# Editing a nanobody against a polymerase nucleotidyl transferase domain-containing protein

The target sequence, possibly a single domain of this protein: MNIIDKNLDRIRALCDKHKVTRLFVFGSVLTDSFKKTSDIDFLVDFEGVGLYEYADNYFSLKKSLEGLLKRDVDLLEEKAIKNPYLRQSIDSSKLMIYG

The starting nanobody: QVQLQESGGGLVQAGGSLRLSCAASGRTSGINKMGWYRQAPGKEREFVATIGLLGSTDYADSVKGRFTISRDNAKNTVYLQMNSLKPEDTAVYYCAAETLYYRGRSTGGGEYKTYWGQGTQVTVSS

A model of the two together, with the target as the first chain:
């Protein structure tokens, strides 16, 4: 059973707790190359909050997801992506799991 | 609101095959999993198969090896390929979507809901 499917309710609860507006997965978790040791790539948007609360939400969400999923998590914020080729690659393959 | 539109039912001889489809629309981002249930005359509705958002599957013992559930994420559609059909597979097949939605950011907890299609008749003749 895919680790995201197994934990989807809990992932969505964490999103609600940490002011997430949208969460996507991308990368290997969507492919046959995904393994028990693979990192999981998320793309996230947060509610507009002050800088301090934003940083708290980001790091708390990342830590909580890593604890829940028992592996490293790459948590990429959509508005922080500067490279247009990376954005295009992610946008073409991503799957929304909260929003 | 999630809307489910089923297709593919019909009459088929024993040993034959059918493929059911269920297209989901509306607020699909809340769907945890989709699946198929069936109800034969005089029986309770029973589980057939489910598929998770990322493709994890589960099947009733009575259909393992004969039925295959799959999904197309781009179309928000799940399929049930039914092979080696038997008269006991005759039933109305219902698509279902299990959802979890949050109402307001400060309420805590989400709202679980199951949405059902209208059902499609599958009849397997001897």
């Amino acid at each position: 059973m895919n680790i995201i499917d197994k934990n989807l309710d809990r992932i969505r609860a964490l999103c609600d707790k940490h002011k997430v507006t949208r969460l996507f997965v991308f990368g290997s978790v969507l492919t046959d190359s995904f393994k028990k040791t693979s990192d999981i790539d998320f793309l996230v948007d947060f509610e507009g909050v002050g800088l301090y609360e934003y940083a708290d939400n980001y790091f708390s969400l990342k830590k909580s997801l890593e604890g829940l999923l028992k592996r490293d998590v790459d948590l990429l914020e959509e508005k922080a992506i500067k490279n247009p080729y990376l954005r295009q690659s992610i946008d073409s393959s991503k799957l929304m799991i909260y929003g | 609101q999630v809307q489910l539109q089923e297709s593919g039912g019909g009459l088929v001889q024993a040993g034959g095959s059918l493929r059911l489809s269920c297209a989901a629309s509306g607020r699909t981002s809340g769907i945890n999993k989709m699946g198929w249930y069936r109800q034969a005359p005089g029986k309770e509705r029973e589980f057939v198969a489910t598929i998770g958002l990322l493709g994890s599957t589960d099947y009733a013992d009575s259909v393992k090896g004969r039925f295959t559930i799959s999904r197309d994420n781009a179309k928000n559609t799940v399929y049930l390929q039914m092979n080696s059909l038997k008269p006991e597979d005759t039933a109305v097949y219902y698509c279902a979507a299990e959802t979890l939605y949050y109402r307001g950011r400060s309420t805590g907890g989400g709202e679980y809901k199951t949405y059902w299609g209208q059902g499609t008749q599958v009849t397997v003749s001897s």

The site centered on a target helix carrying Asp5, Leu8, Asp9, Arg12, Ala13 and Asp16, alongside a strand running from Leu95 to Tyr98. All three of the nanobody's binding loops, CDR1 to CDR3, reached it. Numbering is sequential along each chain and follows no antibody scheme.

All structures and outcomes here were computed, not measured. Each variant was made from the incumbent, the best design so far, and compared with it.

## Tyr112Ile

In CDR3, Tyr112 lay against target Asp9 and hydrogen-bonded to it. Isoleucine was predicted to weaken binding, so the starting design stayed. The variant had no reliable modelled pose, leaving no contacts to explain the result.

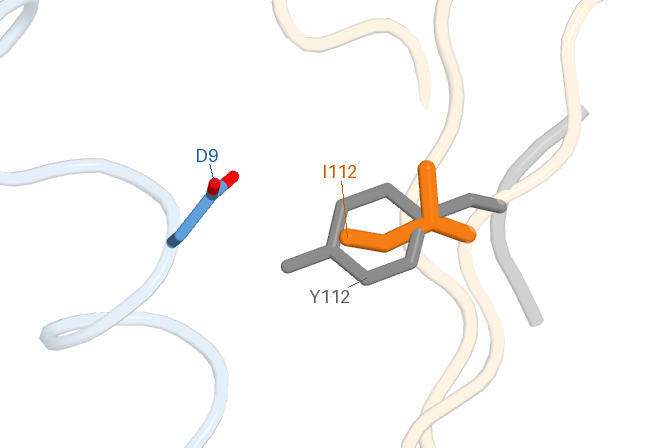
Tyr112Ile beside target Asp9, with the old side chain gray, the new one orange and target residues blue. Here and below, any dashes link polar atoms that lie close in one sampled model; some don't hold up in repeat predictions, and the text doesn't count them.

## Ser29Gln

Ser29 in CDR1 touched target Met96 and hydrogen-bonded to the backbone of Gly99, while its own backbone bonded to Arg12. The edit was predicted to be neutral and was not kept. Glutamine only grazed Arg12 and Gly99, and binder Ile31 lost its backbone bond to Arg12, suggesting that these particular contacts contributed little.

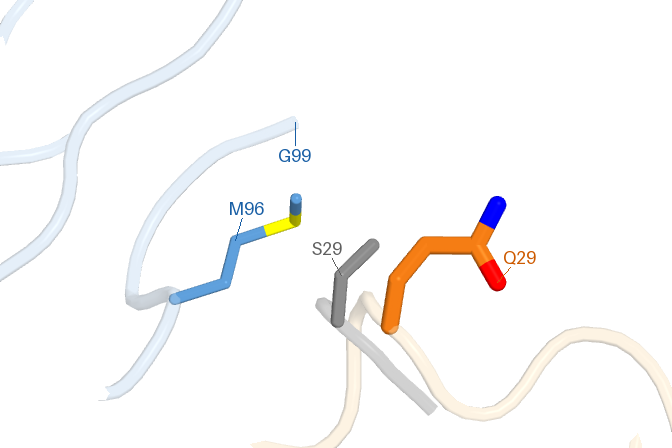
Ser29Gln with target Met96 and Gly99.

## Ile31Val

Ile31, also in CDR1, hydrogen-bonded to target Arg12 through its backbone. Valine was expected to leave affinity about the same, and the incumbent stood. The bond persisted, as suits a contact that does not use the side chain.

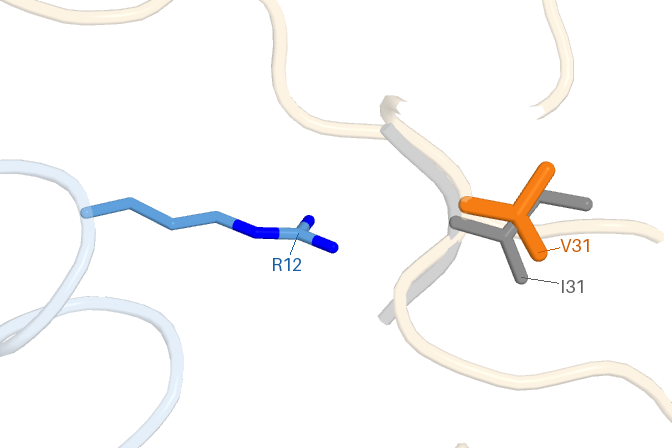
Ile31Val next to target Arg12.

## Tyr102Phe

Tyr102 in CDR3 nestled among target Arg12, Ala13, Asp16 and Tyr98, and hydrogen-bonded to the backbone of Ala13. Removing its hydroxyl was predicted to strengthen binding, and this variant became the incumbent.

Phenylalanine kept the same neighbors without the hydrogen bond. A polar group must shed water to enter an interface, and the hydroxyl's bond may not have repaid that cost.

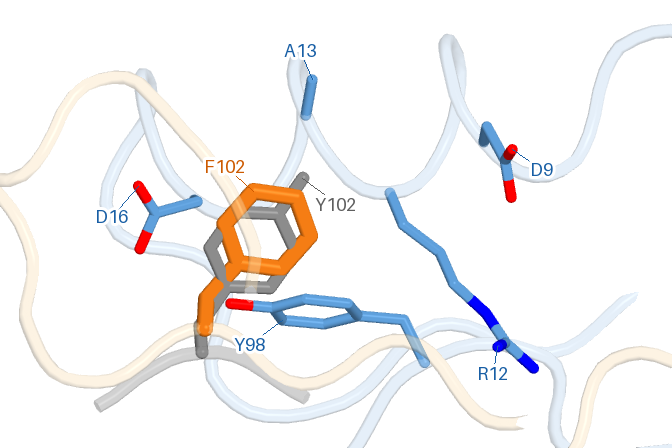
Tyr102Phe among target Asp9, Arg12, Ala13, Asp16 and Tyr98.

## Thr107Ser

Thr107 in CDR3 only brushed target Asp16. Serine made no appreciable difference to predicted binding, so threonine stayed. The new residue had no lasting target contact, though binder Ser29 settled against target Gly99. Threonine's extra methyl group probably mattered little.

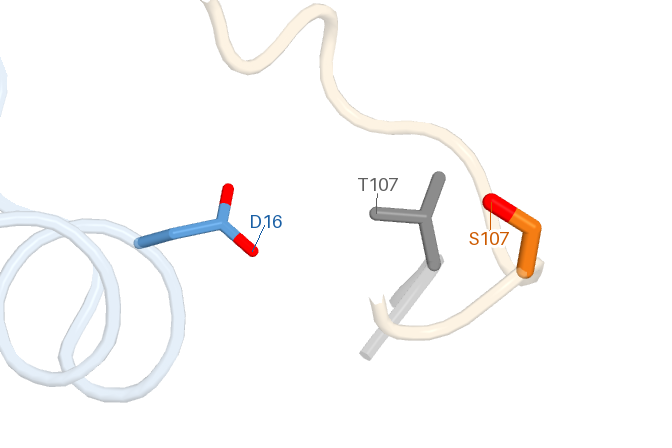
Thr107Ser near target Asp16.

## Phe102Asn

This edit put a small amide in place of the CDR3 ring lying against target Arg12, Ala13, Asp16 and Tyr98. It was expected to reduce affinity, and Phe102 remained. The variant could not be placed with confidence, but asparagine plausibly lacked the broad nonpolar face that both aromatic residues had offered.

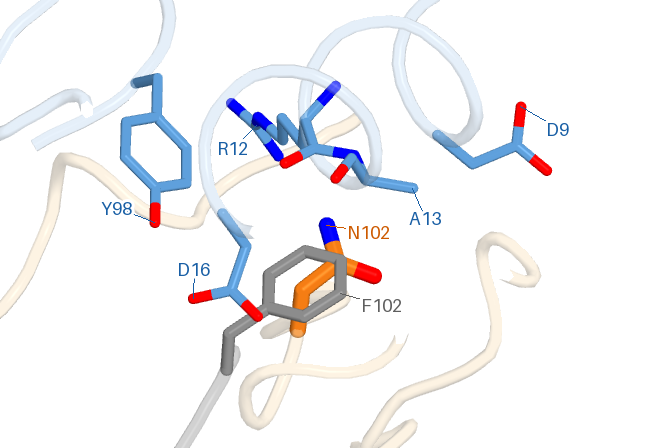
Phe102Asn with target Asp9, Arg12, Ala13, Asp16 and Tyr98.

## Asn32Ser

Asn32 in CDR1 hydrogen-bonded to target Asp9. Serine was predicted to be beneficial and joined Tyr102Phe in the incumbent.

It made only glancing contact with target Leu8, Asp9 and Arg12, so the contacts did not explain the gain. A smaller side chain may simply have fitted more comfortably against the helix.

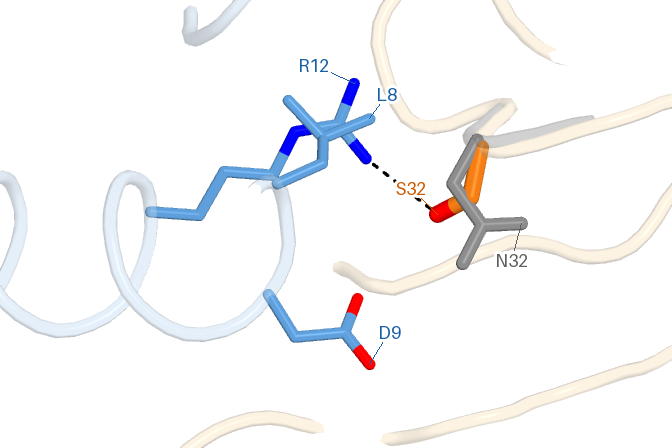
Asn32Ser facing target Leu8, Asp9 and Arg12.

## Ser106Tyr

Ser106 in CDR3 had no consistent contact with the target. Tyrosine was expected to enhance affinity, and the edit was carried forward.

The new side chain rested against target Lys19 and Glu47 and hydrogen-bonded to Glu47. The backbones of binder Tyr106 and Thr107 bonded to target Asp16, and binder Ser32 gained a bond to Asp9. Tyrosine likely bridged a gap that serine could not span, helping to seat the surrounding loop.

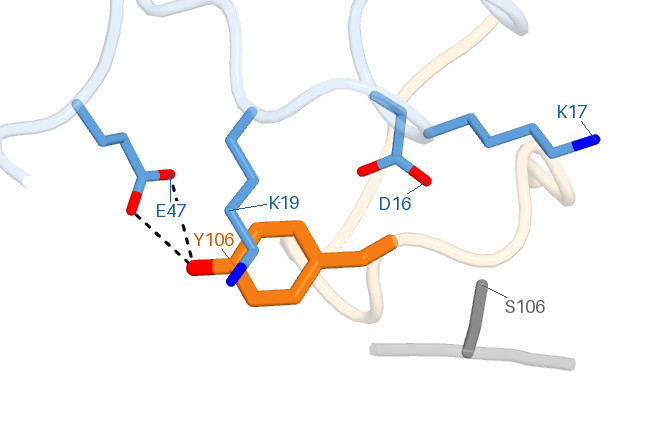
Ser106Tyr with target Asp16, Lys17, Lys19 and Glu47, the old binder superimposed on the new pose.

## Gly108Leu

In the new incumbent, the backbone of CDR3's Gly108 also hydrogen-bonded to target Asp16. Leucine was predicted to weaken binding severely and was dropped.

It found no stable target contact. Binder Tyr106 lost its backbone bond to Asp16, and binder Ser32 lost its bonds to Asp9 and Arg12. Adding a side chain may have distorted the loop enough to shift CDR1 as well.

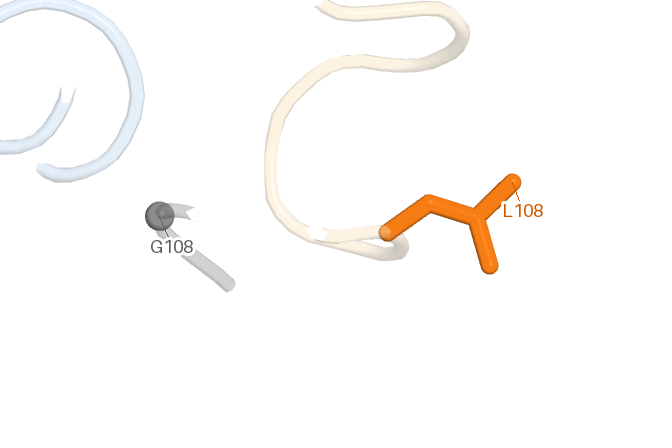
Gly108Leu, with the old binder overlaid on the new pose and no target residue near enough to draw.

## Gly108Tyr

Tyrosine next replaced the same glycine, whose backbone bonded to target Asp16. The edit was predicted to be deleterious, and glycine stayed.

Tyr108 made no persistent target contact, and binder Tyr106 again lost its bond to Asp16. Similar losses with aliphatic and aromatic residues suggested that this loop needed glycine's small size or unusual backbone freedom.

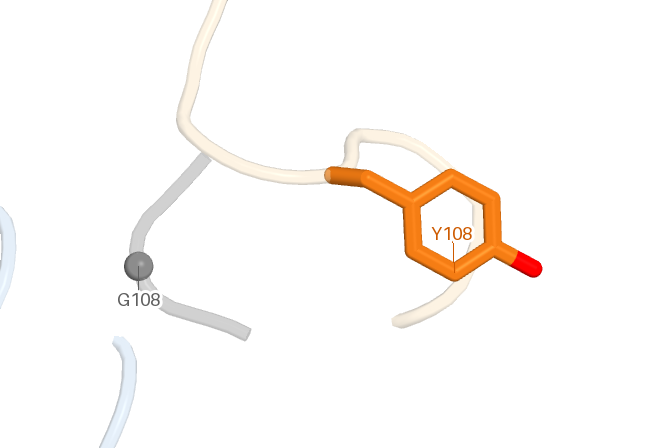
Gly108Tyr, with the old binder aligned to the new pose and no target residue within drawing range.

## Ser56His

Ser56 in CDR2 touched target Met1 and Asp5. It hydrogen-bonded to the backbone of Asn2, and to Asp5 through both its side chain and its backbone. Histidine was expected to reduce affinity and was not retained.

It preserved the packing and the backbone bond to Asp5 but lost the side-chain bonds. Its ring probably could not place a polar atom where serine's hydroxyl had been.

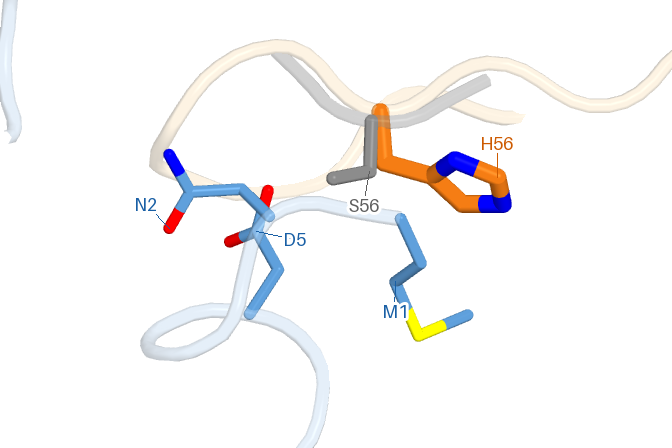
Ser56His beside target Met1, Asn2 and Asp5.

## Gly52Pro

Gly52 in CDR2 lightly touched target Asp5. Proline was predicted to weaken binding, leaving the incumbent in place.

Proline sat against Asp5, and binder Ser29 gained contact with target Gly99. However, binder Ser56 lost its hold on target Met1 and Asn2, and binder Ser32 lost its bond to Asp9. The rigid ring may have reshaped CDR2 at a cost that the added packing could not cover.

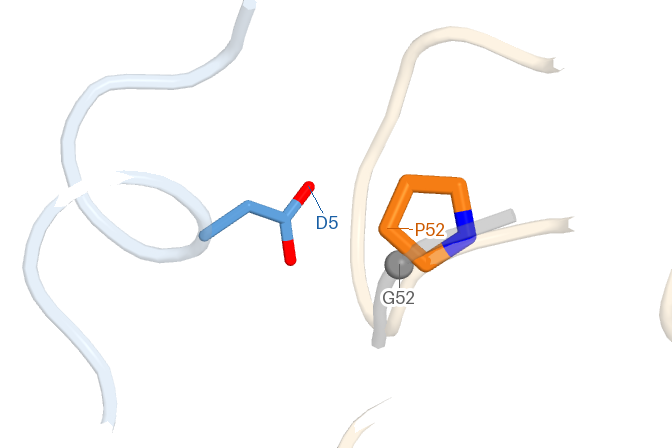
Gly52Pro next to target Asp5.

## Tyr112Asn

By now, Tyr112 in CDR3 leaned on target Asp9 without its original hydrogen bond. Asparagine was predicted to be neutral, and tyrosine stayed.

Asn112 scarcely reached Asp9, so the ring seemed dispensable in this design. The earlier isoleucine penalty might have reflected that residue's branched, nonpolar shape, or the different incumbent in which it was tried.

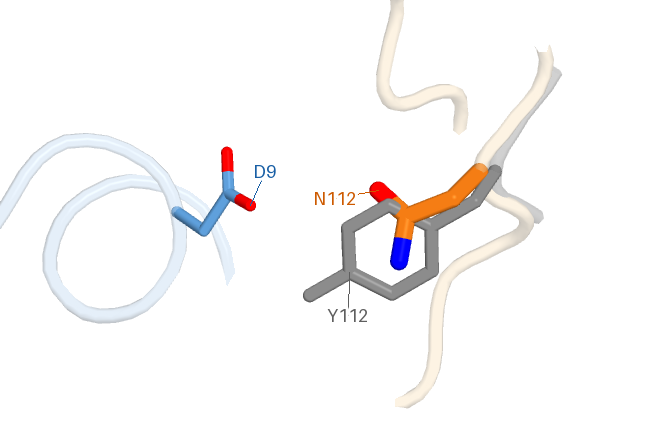
Tyr112Asn beside target Asp9.

## Gly104Arg

Gly104 in CDR3 made marginal contact with target Asp16. Arginine was expected to leave affinity essentially unchanged and was not adopted.

It too only skimmed Asp16. Neighboring Arg105 gained a salt bridge to target Glu47, while binder Ser32 lost its bonds to Asp9 and Arg12. The gain and the losses may have cancelled out.

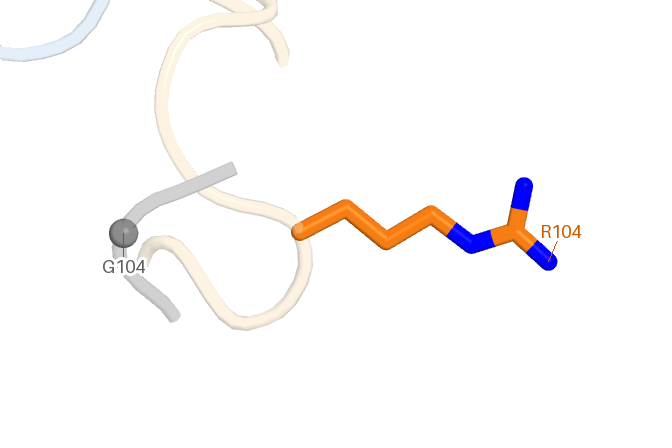
Gly104Arg, with the old binder superimposed on the new pose and no target residue close enough to show.

## Ser32Trp

Ser32 in CDR1 now hydrogen-bonded to target Asp9 and Arg12. Tryptophan was predicted to be deleterious, so serine remained.

The large ring pressed against target Leu8 and Asp9 but made neither bond. Together with serine's advantage over asparagine, this suggested that a small polar residue best suited these charged neighbors.

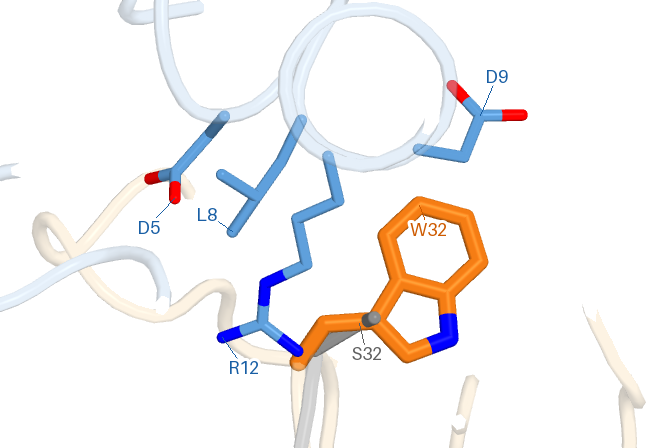
Ser32Trp among target Asp5, Leu8, Asp9 and Arg12.

## Ser56Asn

Here an amide replaced the CDR2 serine that touched target Met1 and bonded to Asp5 and the Asn2 backbone. The edit was expected to reduce affinity and was set aside.

Asparagine lay against Met1, Asn2 and Asp5, and binder Leu54 gained packing with Asp5. The bond to Asn2 and the backbone bond to Asp5 survived, but the side-chain bond to Asp5 did not. Histidine had lost that same bond, making it the likely source of serine's advantage.

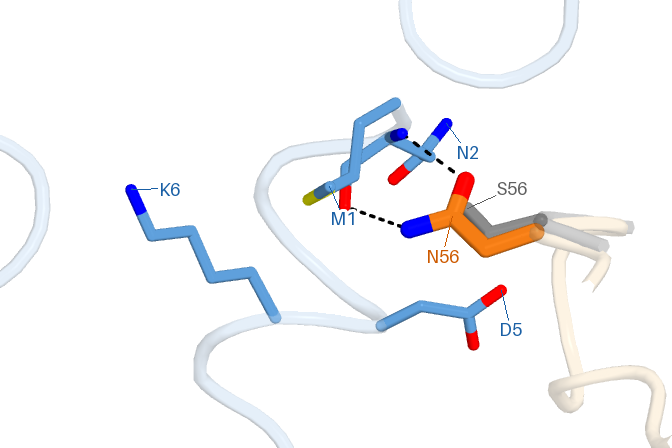
Ser56Asn with target Met1, Asn2, Asp5 and Lys6.

## Asn32Ser + Tyr102Phe + Ser106Tyr

The best design of the series: QVQLQESGGGLVQAGGSLRLSCAASGRTSGISKMGWYRQAPGKEREFVATIGLLGSTDYADSVKGRFTISRDNAKNTVYLQMNSLKPEDTAVYYCAAETLYFRGRYTGGGEYKTYWGQGTQVTVSS

Together, these edits were predicted to strengthen binding greatly over the start, and the interface was modelled with confidence.

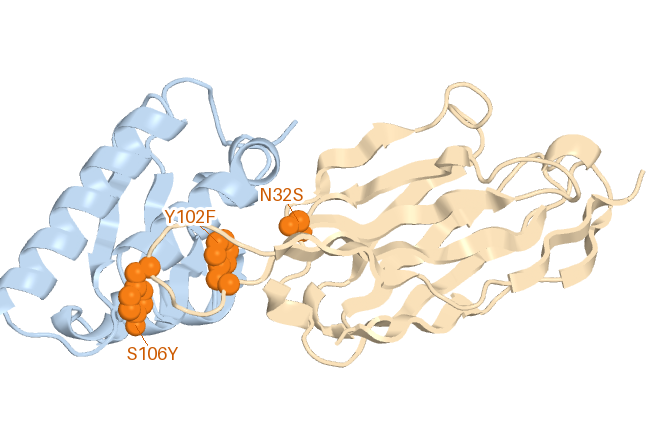
The whole complex, with the target pale blue, the binder pale orange and the side chains of Asn32Ser + Tyr102Phe + Ser106Tyr as orange spheres.

## What this target wants from a binder

The predictions favored loops whose backbones hydrogen-bonded to the target helix's charged side chains: binder residues 53 to 56 with Asp5, 29 to 31 with Arg12, and 106 to 108 with Asp16. Binder Leu53 and Leu54 covered a nonpolar patch formed by target Ile4, Leu8, Leu30, Leu95 and Ile97, though neither position was varied.

Among binder side chains, the predictions favored serine at 32 and 56, where a small hydroxyl could bond to the helix's aspartates. They preferred phenylalanine at 102, against the helix and target Tyr98, and tyrosine at 106, reaching target Lys19 and Glu47. The edits tried at 29, 31, 104 and 107 were tolerated, as was asparagine at 112.

They disfavored tryptophan at 32, proline at 52, histidine or asparagine at 56, asparagine at 102, isoleucine at 112, and bulky replacements for Gly108, especially leucine. On this surface, extra packing was generally not predicted to make up for disturbing the hydrogen bonds to the target's aspartates.